The starting design was a 94-residue minibinder set against a TnsA endonuclease N-terminal domain-containing protein.

Target sequence: MILQEGMLQFDFAGAVDAFKFDEQDRALATYHGLSHCMKAVDFVVEYPDHYLFVEIKDPKNSNRYGSAQDKLTLIKNLTTKFRDTFLYRWAENQLDKPVRYQCLVELDNAQTLYLMNQLKNQLPTNKHPARWQRPLVHLCAVANQATWNITFPNIQINRVT

Starting binder: SKKEMAKLARKLGKIYLRLFDSFDNIKPSIQKVLEELLNAVQAGGASDKEIKRIQKLVDDMLADTANDTELDKQVKKELKEIFEEFVKVVKKQQ

Folding the sequences together gives this model.
Amino acid sequence: MILQEGMLQFDFAGAVDAFKFDEQDRALATYHGLSHCMKAVDFVVEYPDHYLFVEIKDPKNSNRYGSAQDKLTLIKNLTTKFRDTFLYRWAENQLDKPVRYQCLVELDNAQTLYLMNQLKNQLPTNKHPARWQRPLVHLCAVANQATWNITFPNIQINRVT
Amino acid sequence: SKKEMAKLARKLGKIYLRLFDSFDNIKPSIQKVLEELLNAVQAGGASDKEIKRIQKLVDDMLADTANDTELDKQVKKELKEIFEEFVKVVKKQQ
Repeated sequence: MILQEGMLQFDFAGAVDAFKFDEQDRALATYHGLSHCMKAVDFVVEYPDHYLFVEIKDPKNSNRYGSAQDKLTLIKNLTTKFRDTFLYRWAENQLDKPVRYQCLVELDNAQTLYLMNQLKNQLPTNKHPARWQRPLVHLCAVANQATWNITFPNIQINRVT
Repeated sequence: SKKEMAKLARKLGKIYLRLFDSFDNIKPSIQKVLEELLNAVQAGGASDKEIKRIQKLVDDMLADTANDTELDKQVKKELKEIFEEFVKVVKKQQ
């Protein structure tokens, strides 16, 4: 199943379903209706054995993410988008499978590795509080396009022109 | 060749995922080697100066043994092997 965000086309091979979760067209059945109070990831994808949430950040101006404060704001945004989407999916009873979170962030490898390390500290995976019966997210990743294509070869990203 | 470089890139992708699937922080010395190998393999090559710089980072990573986990030890071995194969591939292109 193929979805597009901006100039980037994602091929979710083997997906059972895939759709734009932050749909802005109120006439579409996929419009979630909470844009005024909830952040949302770009795509929700269902596989036979897990759900995948996909967030796409293309910082056309690297100055927006260049400072330490800009990176903290980005980490908070990525975290909030996951948590809000998770809550919505929980409310519609669509969390019967483990959830993975993959963020495409078009920054260099030094910056994406930094962001990935920071994001995993905000979204517990294999180590979660003892009171929890399961992890919140089963995989959490941040990558640029080149690293994404070698890390997740089953989800190819191509630039369309 | 492009095929040899693509195999190295895929090995790096597997390491990338394994390192960040853990809750524990990645050792800075390991993270720096991973960063530089990703850059070099994705560029399809490196200069002799860049290879010497990455060799120093690999040597520093291998010397940084304090508090190594079993995952750290395994990843260090794999990154060293990937770097050695990368150098062989680059020299064939010359």

The binder presented two helices and the loop between them. Its first helix ran from target Ile150 and Pro153 past a stretch of strand to Leu113 and Met116. The loop met target Lys120 and Lys127, and the second helix came back across target Leu113, Ala110 and Asn109. Throughout, residues numbered above 100 are the target's, and the rest are the binder's.

All structures and outcomes were computed rather than measured, with each effect judged by comparing predicted interfaces. Each candidate was made from, and compared with, the best design up to that point, here called the working design.

## Candidate 1: Asn39Asp

Asn39, on the binder's second helix, hydrogen-bonded to target Asn109. In the Asn39Asp variant, predicted recognition of the target was intact. Aspartate kept the bond, probably because it has nearly the same shape and can still accept hydrogen from an amide. With no clear gain, the substitution was not kept.

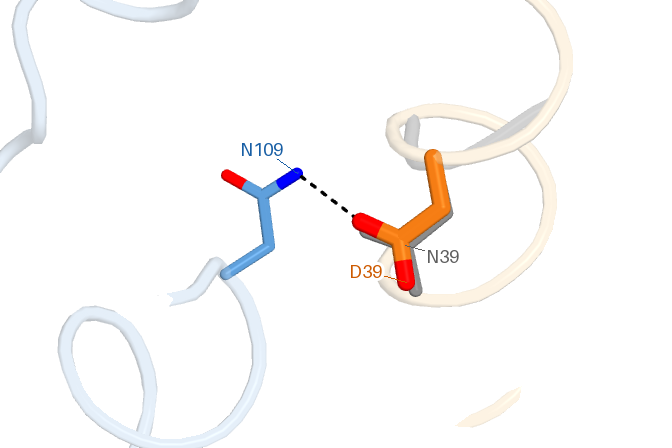
Asn39Asp beside target Asn109, with the old side chain in gray, the new one in orange and the target's residues in blue. Throughout, dashed lines are the polar contacts of just the one model drawn; the text counts only contacts that most of the models share.

## Candidate 2: Arg10Ile

Arg10, on the first helix, hydrogen-bonded to the backbone of target Ile150 and lay against Pro153. With Arg10Ile in place, modelled binding was far weaker than for the working design. Isoleucine found no consistent partner, and binder Leu17 lost touch with target Phe152. In this background, the arginine's reach and hydrogen bond apparently helped to seat the helix.

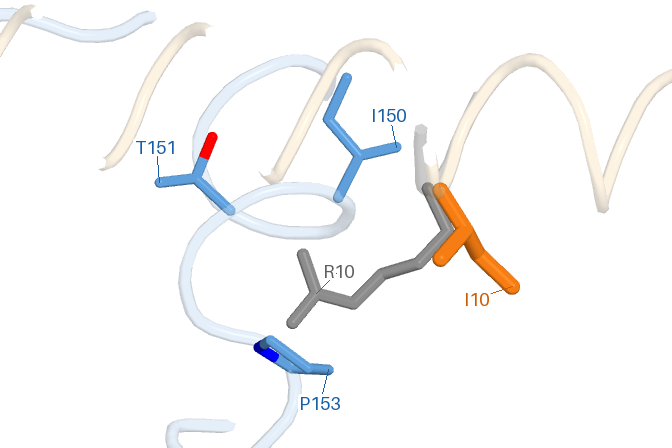
Arg10Ile with target Ile150, Thr151 and Pro153.

## Candidate 3: Glu35Val

Glu35, on the second helix, rested against target Asn109, Ala110 and Leu113 without forming a salt bridge. The Glu35Val variant's predicted affinity was higher than that of the working design. Valine stayed against Asn109 and Ala110 but no longer reached Leu113. A compact nonpolar group plausibly suited this uncharged patch better than a carboxylate, which is costly to pull away from water. Val35 was carried forward.

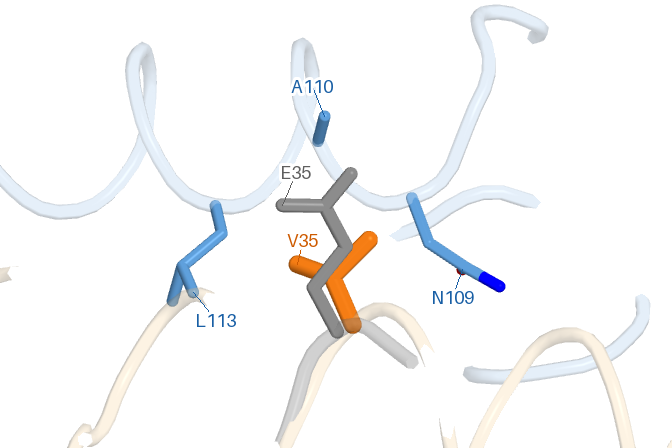
Glu35Val with target Asn109, Ala110 and Leu113.

## Candidate 4: Tyr16His

In the new working design, Tyr16 of the first helix sat among target Met116, Thr147 and Thr151 and hydrogen-bonded to the backbone of Val142. The computed consequence of Tyr16His was that binding worsened. Histidine touched Thr147 and hydrogen-bonded to Thr151, but gave up Met116 and Val142. The smaller, more polar ring probably filled the site less well.

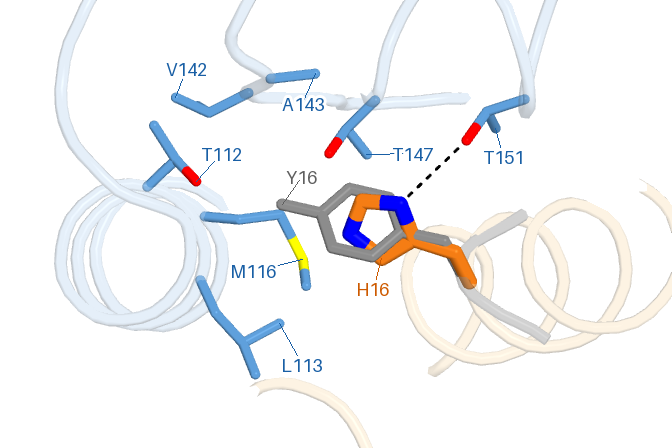
Tyr16His among target residues including Met116, Val142, Thr147 and Thr151.

## Candidate 5: Phe23Ala

Phe23, in the binder's loop, leaned on target Asn126 and Lys127. As for Phe23Ala, the binder was predicted to bind about as well as before. Alanine still touched Lys127, suggesting that the ring added little against these polar neighbours. The working design retained phenylalanine.

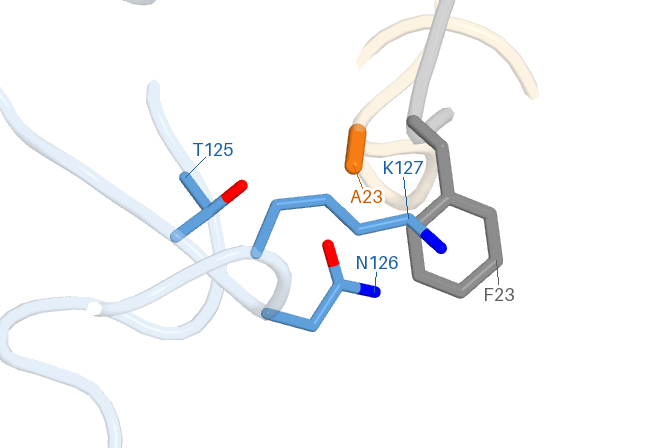
Phe23Ala with target Thr125, Asn126 and Lys127.

## Candidate 6: Arg10Leu

Binder Arg10 still held the backbone of target Ile150 and lay against Pro153. In the Arg10Leu variant, predicted recognition was poorer. Leucine only grazed Ile150. Its side chain cannot donate a hydrogen bond, and in this working design such light nonpolar contact seemed not to cover the loss.

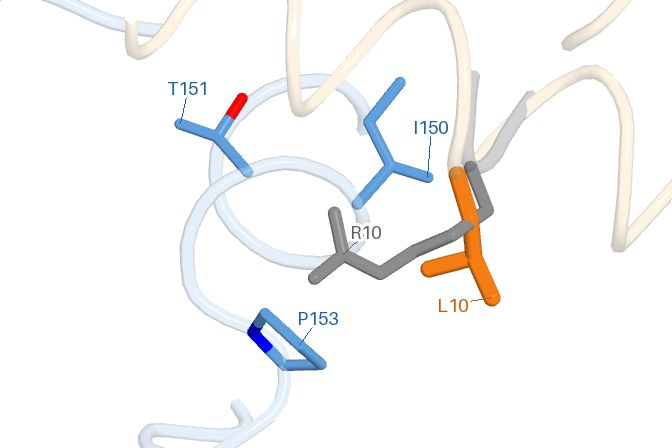
Arg10Leu with target Ile150, Thr151 and Pro153.

## Candidate 7: Leu38Phe

Leu38, on the second helix, touched target Asn109. With Leu38Phe in place, computed binding was much weaker than for the working design. The ring added contacts with target Ala146 and Ile150, but binder Ala9 lost Ile150, and Tyr16 lost Met116 and its bond to Val142. The extra bulk probably displaced the first helix, and the contacts gained in that arrangement did not compensate.

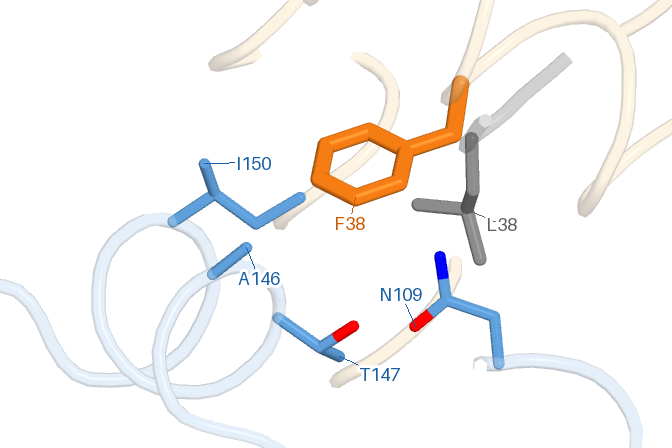
Leu38Phe with target Asn109, Ala146, Thr147 and Ile150.

## Candidate 8: Asn25Gln

Asn25, in the loop, lay against target Asn117. The Asn25Gln variant's expected affinity was about the same as the working design's. Glutamine kept that contact and added a hydrogen bond to the Asn117 backbone. The new bond may simply have replaced one to water, and the substitution was not adopted.

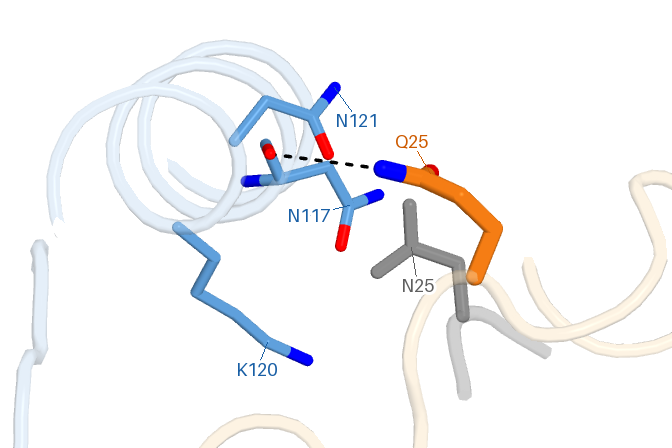
Asn25Gln with target Asn117, Lys120 and Asn121.

## Candidate 9: Asn39Leu

Asn39Leu removed the binder amide that hydrogen-bonded to target Asn109. The predicted consequence was that binding worsened. Leucine hardly reached Asn109, and the first helix's contacts rearranged, with Ala9 leaving target Ile150 and Tyr16 leaving Met116 and Val142. Since aspartate had been tolerated, the position seemed to need a hydrogen-bonding partner for Asn109, whether amide or acid.

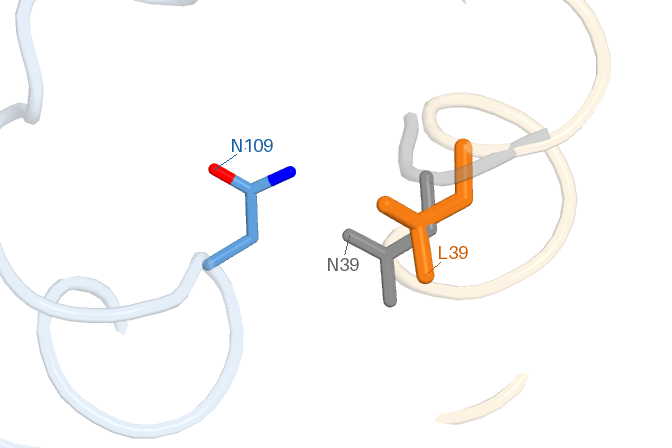
Asn39Leu beside target Asn109.

## Candidate 10: Asn25Asp

Asn25Asp put a negative charge where the binder's loop touched target Asn117. In the model, the binder ended up binding about as well as before. Aspartate traded that contact for a salt bridge to target Lys120. Charge pairs near solvent often yield little net energy, which may have been the case here. Asn25 stayed.

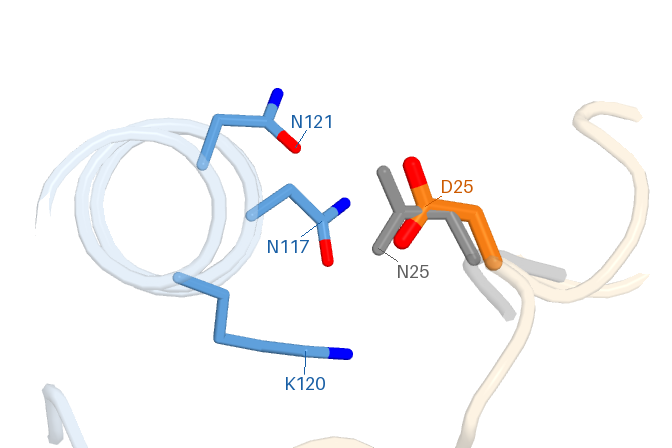
Asn25Asp with target Asn117, Lys120 and Asn121.

## Candidate 11: Gln31Trp

Gln31, on the second helix, lay over target Leu113 and hydrogen-bonded to Asn117. In the Gln31Trp variant, modelled recognition was far poorer. Tryptophan touched Ala110 and Leu113 but lost the bond, and further along the helix binder Gln42 came away from target Ala146. The large, rigid indole probably disturbed the helix's seating as well as removing a polar contact.

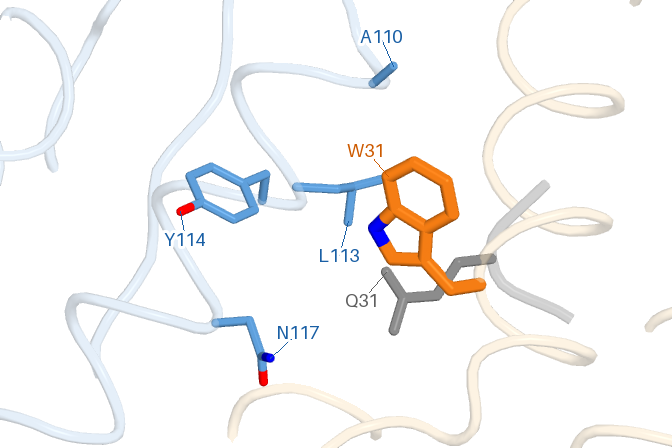
Gln31Trp with target Ala110, Leu113, Tyr114 and Asn117.

## Candidate 12: Gln42Tyr

Gln42, late in the second helix, bridged target Asn109 and Thr147 with hydrogen bonds and touched Ala146. With Gln42Tyr in place, predicted binding was far weaker than for the working design. Tyrosine bonded to Thr147, including its backbone, and lay against Ala146 and Ile150. However, its link to Asn109 was missing, and binder Ala9 lost Ile150. The ring likely broke a useful bridge while crowding the first helix.

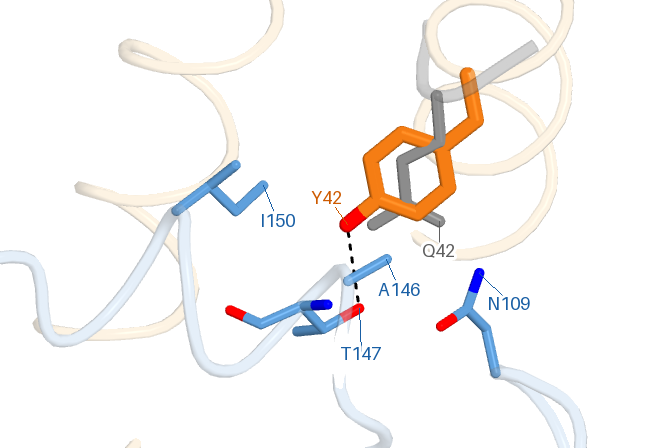
Gln42Tyr with target Asn109, Ala146, Thr147 and Ile150.

## Candidate 13: Asn25Thr

Asn25Thr placed a short, branched side chain at the loop's contact with target Asn117. This variant's computed affinity was essentially that of the working design, which stayed unchanged. Threonine merely brushed Asn117, and binder Leu17 lost target Phe152. Taken with glutamine and aspartate, this suggested that no particular side-chain contact at position 25 mattered much.

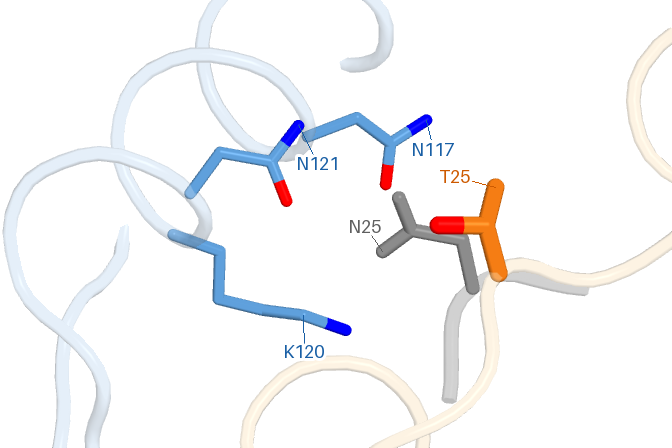
Asn25Thr with target Asn117, Lys120 and Asn121.

## Candidate 14: Phe20Ala

In the working design, Phe20 near the end of the first helix lay against target Met116, Phe152 and the strand residues Leu139, Cys140 and Ala141. The predicted consequence of Phe20Ala was that binding improved greatly.

Alanine still touched Leu139 and Ala141, and its backbone now hydrogen-bonded to that of Cys140. Its neighbours gained hydrogen bonds too: binder Asp21 to target Asn126, the Phe23 backbone to the Thr125 backbone, and the Asp24 backbone to Lys120. The ring had probably acted as a spacer, and a methyl group let the helix end and loop settle closer. Ala20 was carried forward alongside Val35.

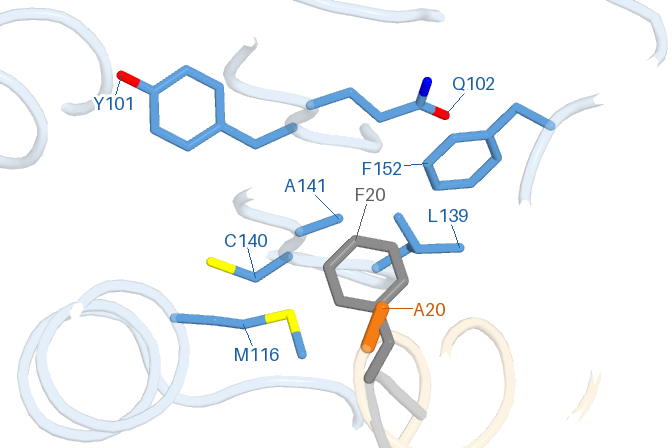
Phe20Ala among target residues including Met116, Leu139, Cys140, Ala141 and Phe152.

## Candidate 15: Tyr16Phe

Binder Tyr16 still touched target Met116, Thr147 and Thr151 and bonded to the Val142 backbone. As for Tyr16Phe, the binder was expected to bind about as well as before. Phenylalanine lost the bond but kept the packing and also lay against Val142 and Ala143. Set beside the histidine result, this implied that a large hydrophobic ring mattered more than the hydroxyl. Tyrosine was retained.

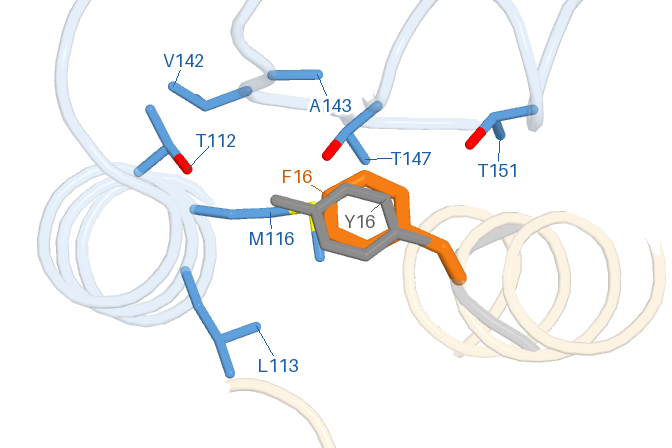
Tyr16Phe among target residues including Met116, Val142, Ala143, Thr147 and Thr151.

## Candidate 16: Arg10Ile

Arg10Ile came up again, now alongside Val35 and Ala20, with the arginine still engaging target Ile150 and Pro153. In this variant, predicted recognition was intact. Isoleucine again made no lasting contact, so the local contacts did not explain the difference from its earlier large penalty. Perhaps the better fit around Ala20 had made the binder less dependent on this end of the helix. Arg10 stayed in the working design.

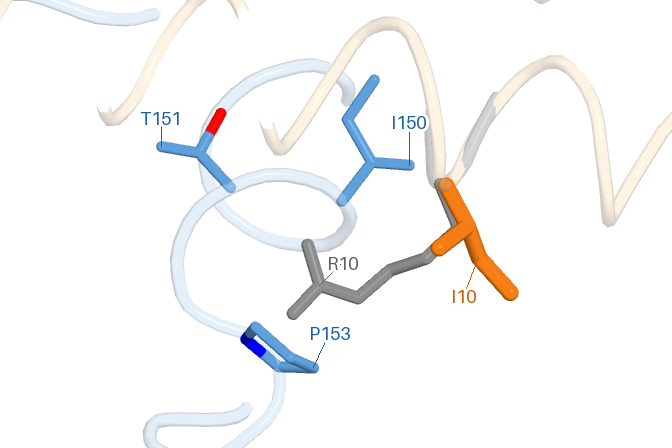
Arg10Ile with target Ile150, Thr151 and Pro153.

## Candidate 17: Gly13Trp

Gly13, on the first helix, only skimmed target Ile150 and Thr151. With Gly13Trp in place, modelled binding was far weaker than for the working design. Tryptophan lay against Thr151, while binder Tyr16 and Leu17 both lost that residue and Arg10 lost its bond to Ile150. Glycine's value probably lay in leaving room for its neighbours to reach the target.

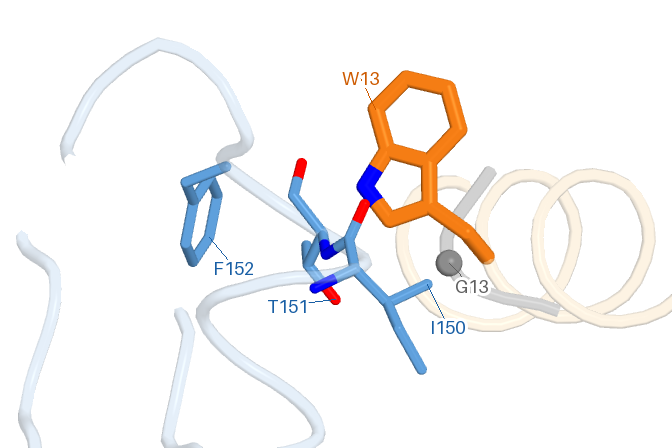
Gly13Trp with target Ile150, Thr151 and Phe152.

## The final design

The best design was Phe20Ala/Glu35Val. It was predicted to bind far better than the start, and its interface was modelled with confidence.

Final binder: SKKEMAKLARKLGKIYLRLADSFDNIKPSIQKVLVELLNAVQAGGASDKEIKRIQKLVDDMLADTANDTELDKQVKKELKEIFEEFVKVVKKQQ

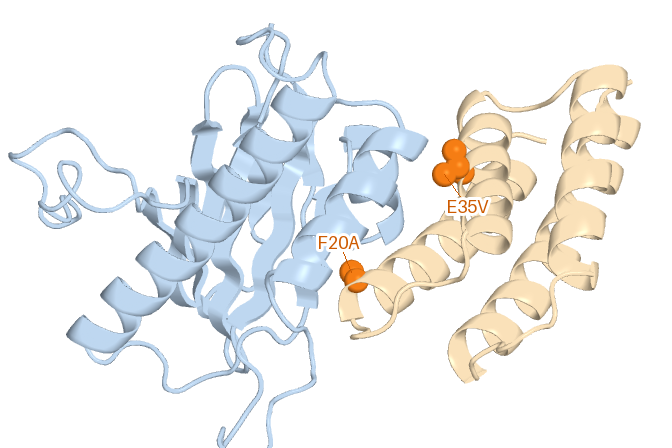
The final complex, with the target in pale blue, the binder in pale orange and the Phe20Ala/Glu35Val side chains as orange spheres.

## What the target wanted

On the binder's first helix, the predictions favored a hydrophobic aromatic ring at position 16, either tyrosine or phenylalanine, flanked by small residues: glycine at 13 and alanine at 20. That pattern appeared to let the backbone approach the target strand at Cys140 and the loop engage Lys120 and Thr125. Arginine was the safest choice at 10, although isoleucine matched it once Ala20 was present. The loop's side chains were more forgiving, with alanine tolerated at 23 and several polar residues at 25.

On the second helix, the predictions favored a small nonpolar residue at 35, leucine over phenylalanine at 38, and hydrogen-bonding side chains around them: glutamine at 31 for target Asn117, asparagine or aspartate at 39 for Asn109, and glutamine at 42 to bridge Asn109 and Thr147. They argued against histidine at 16, leucine at 39 and, most strongly, bulky aromatics at 13, 31, 38 and 42, where each ring made contacts of its own while other parts of the binder lost theirs.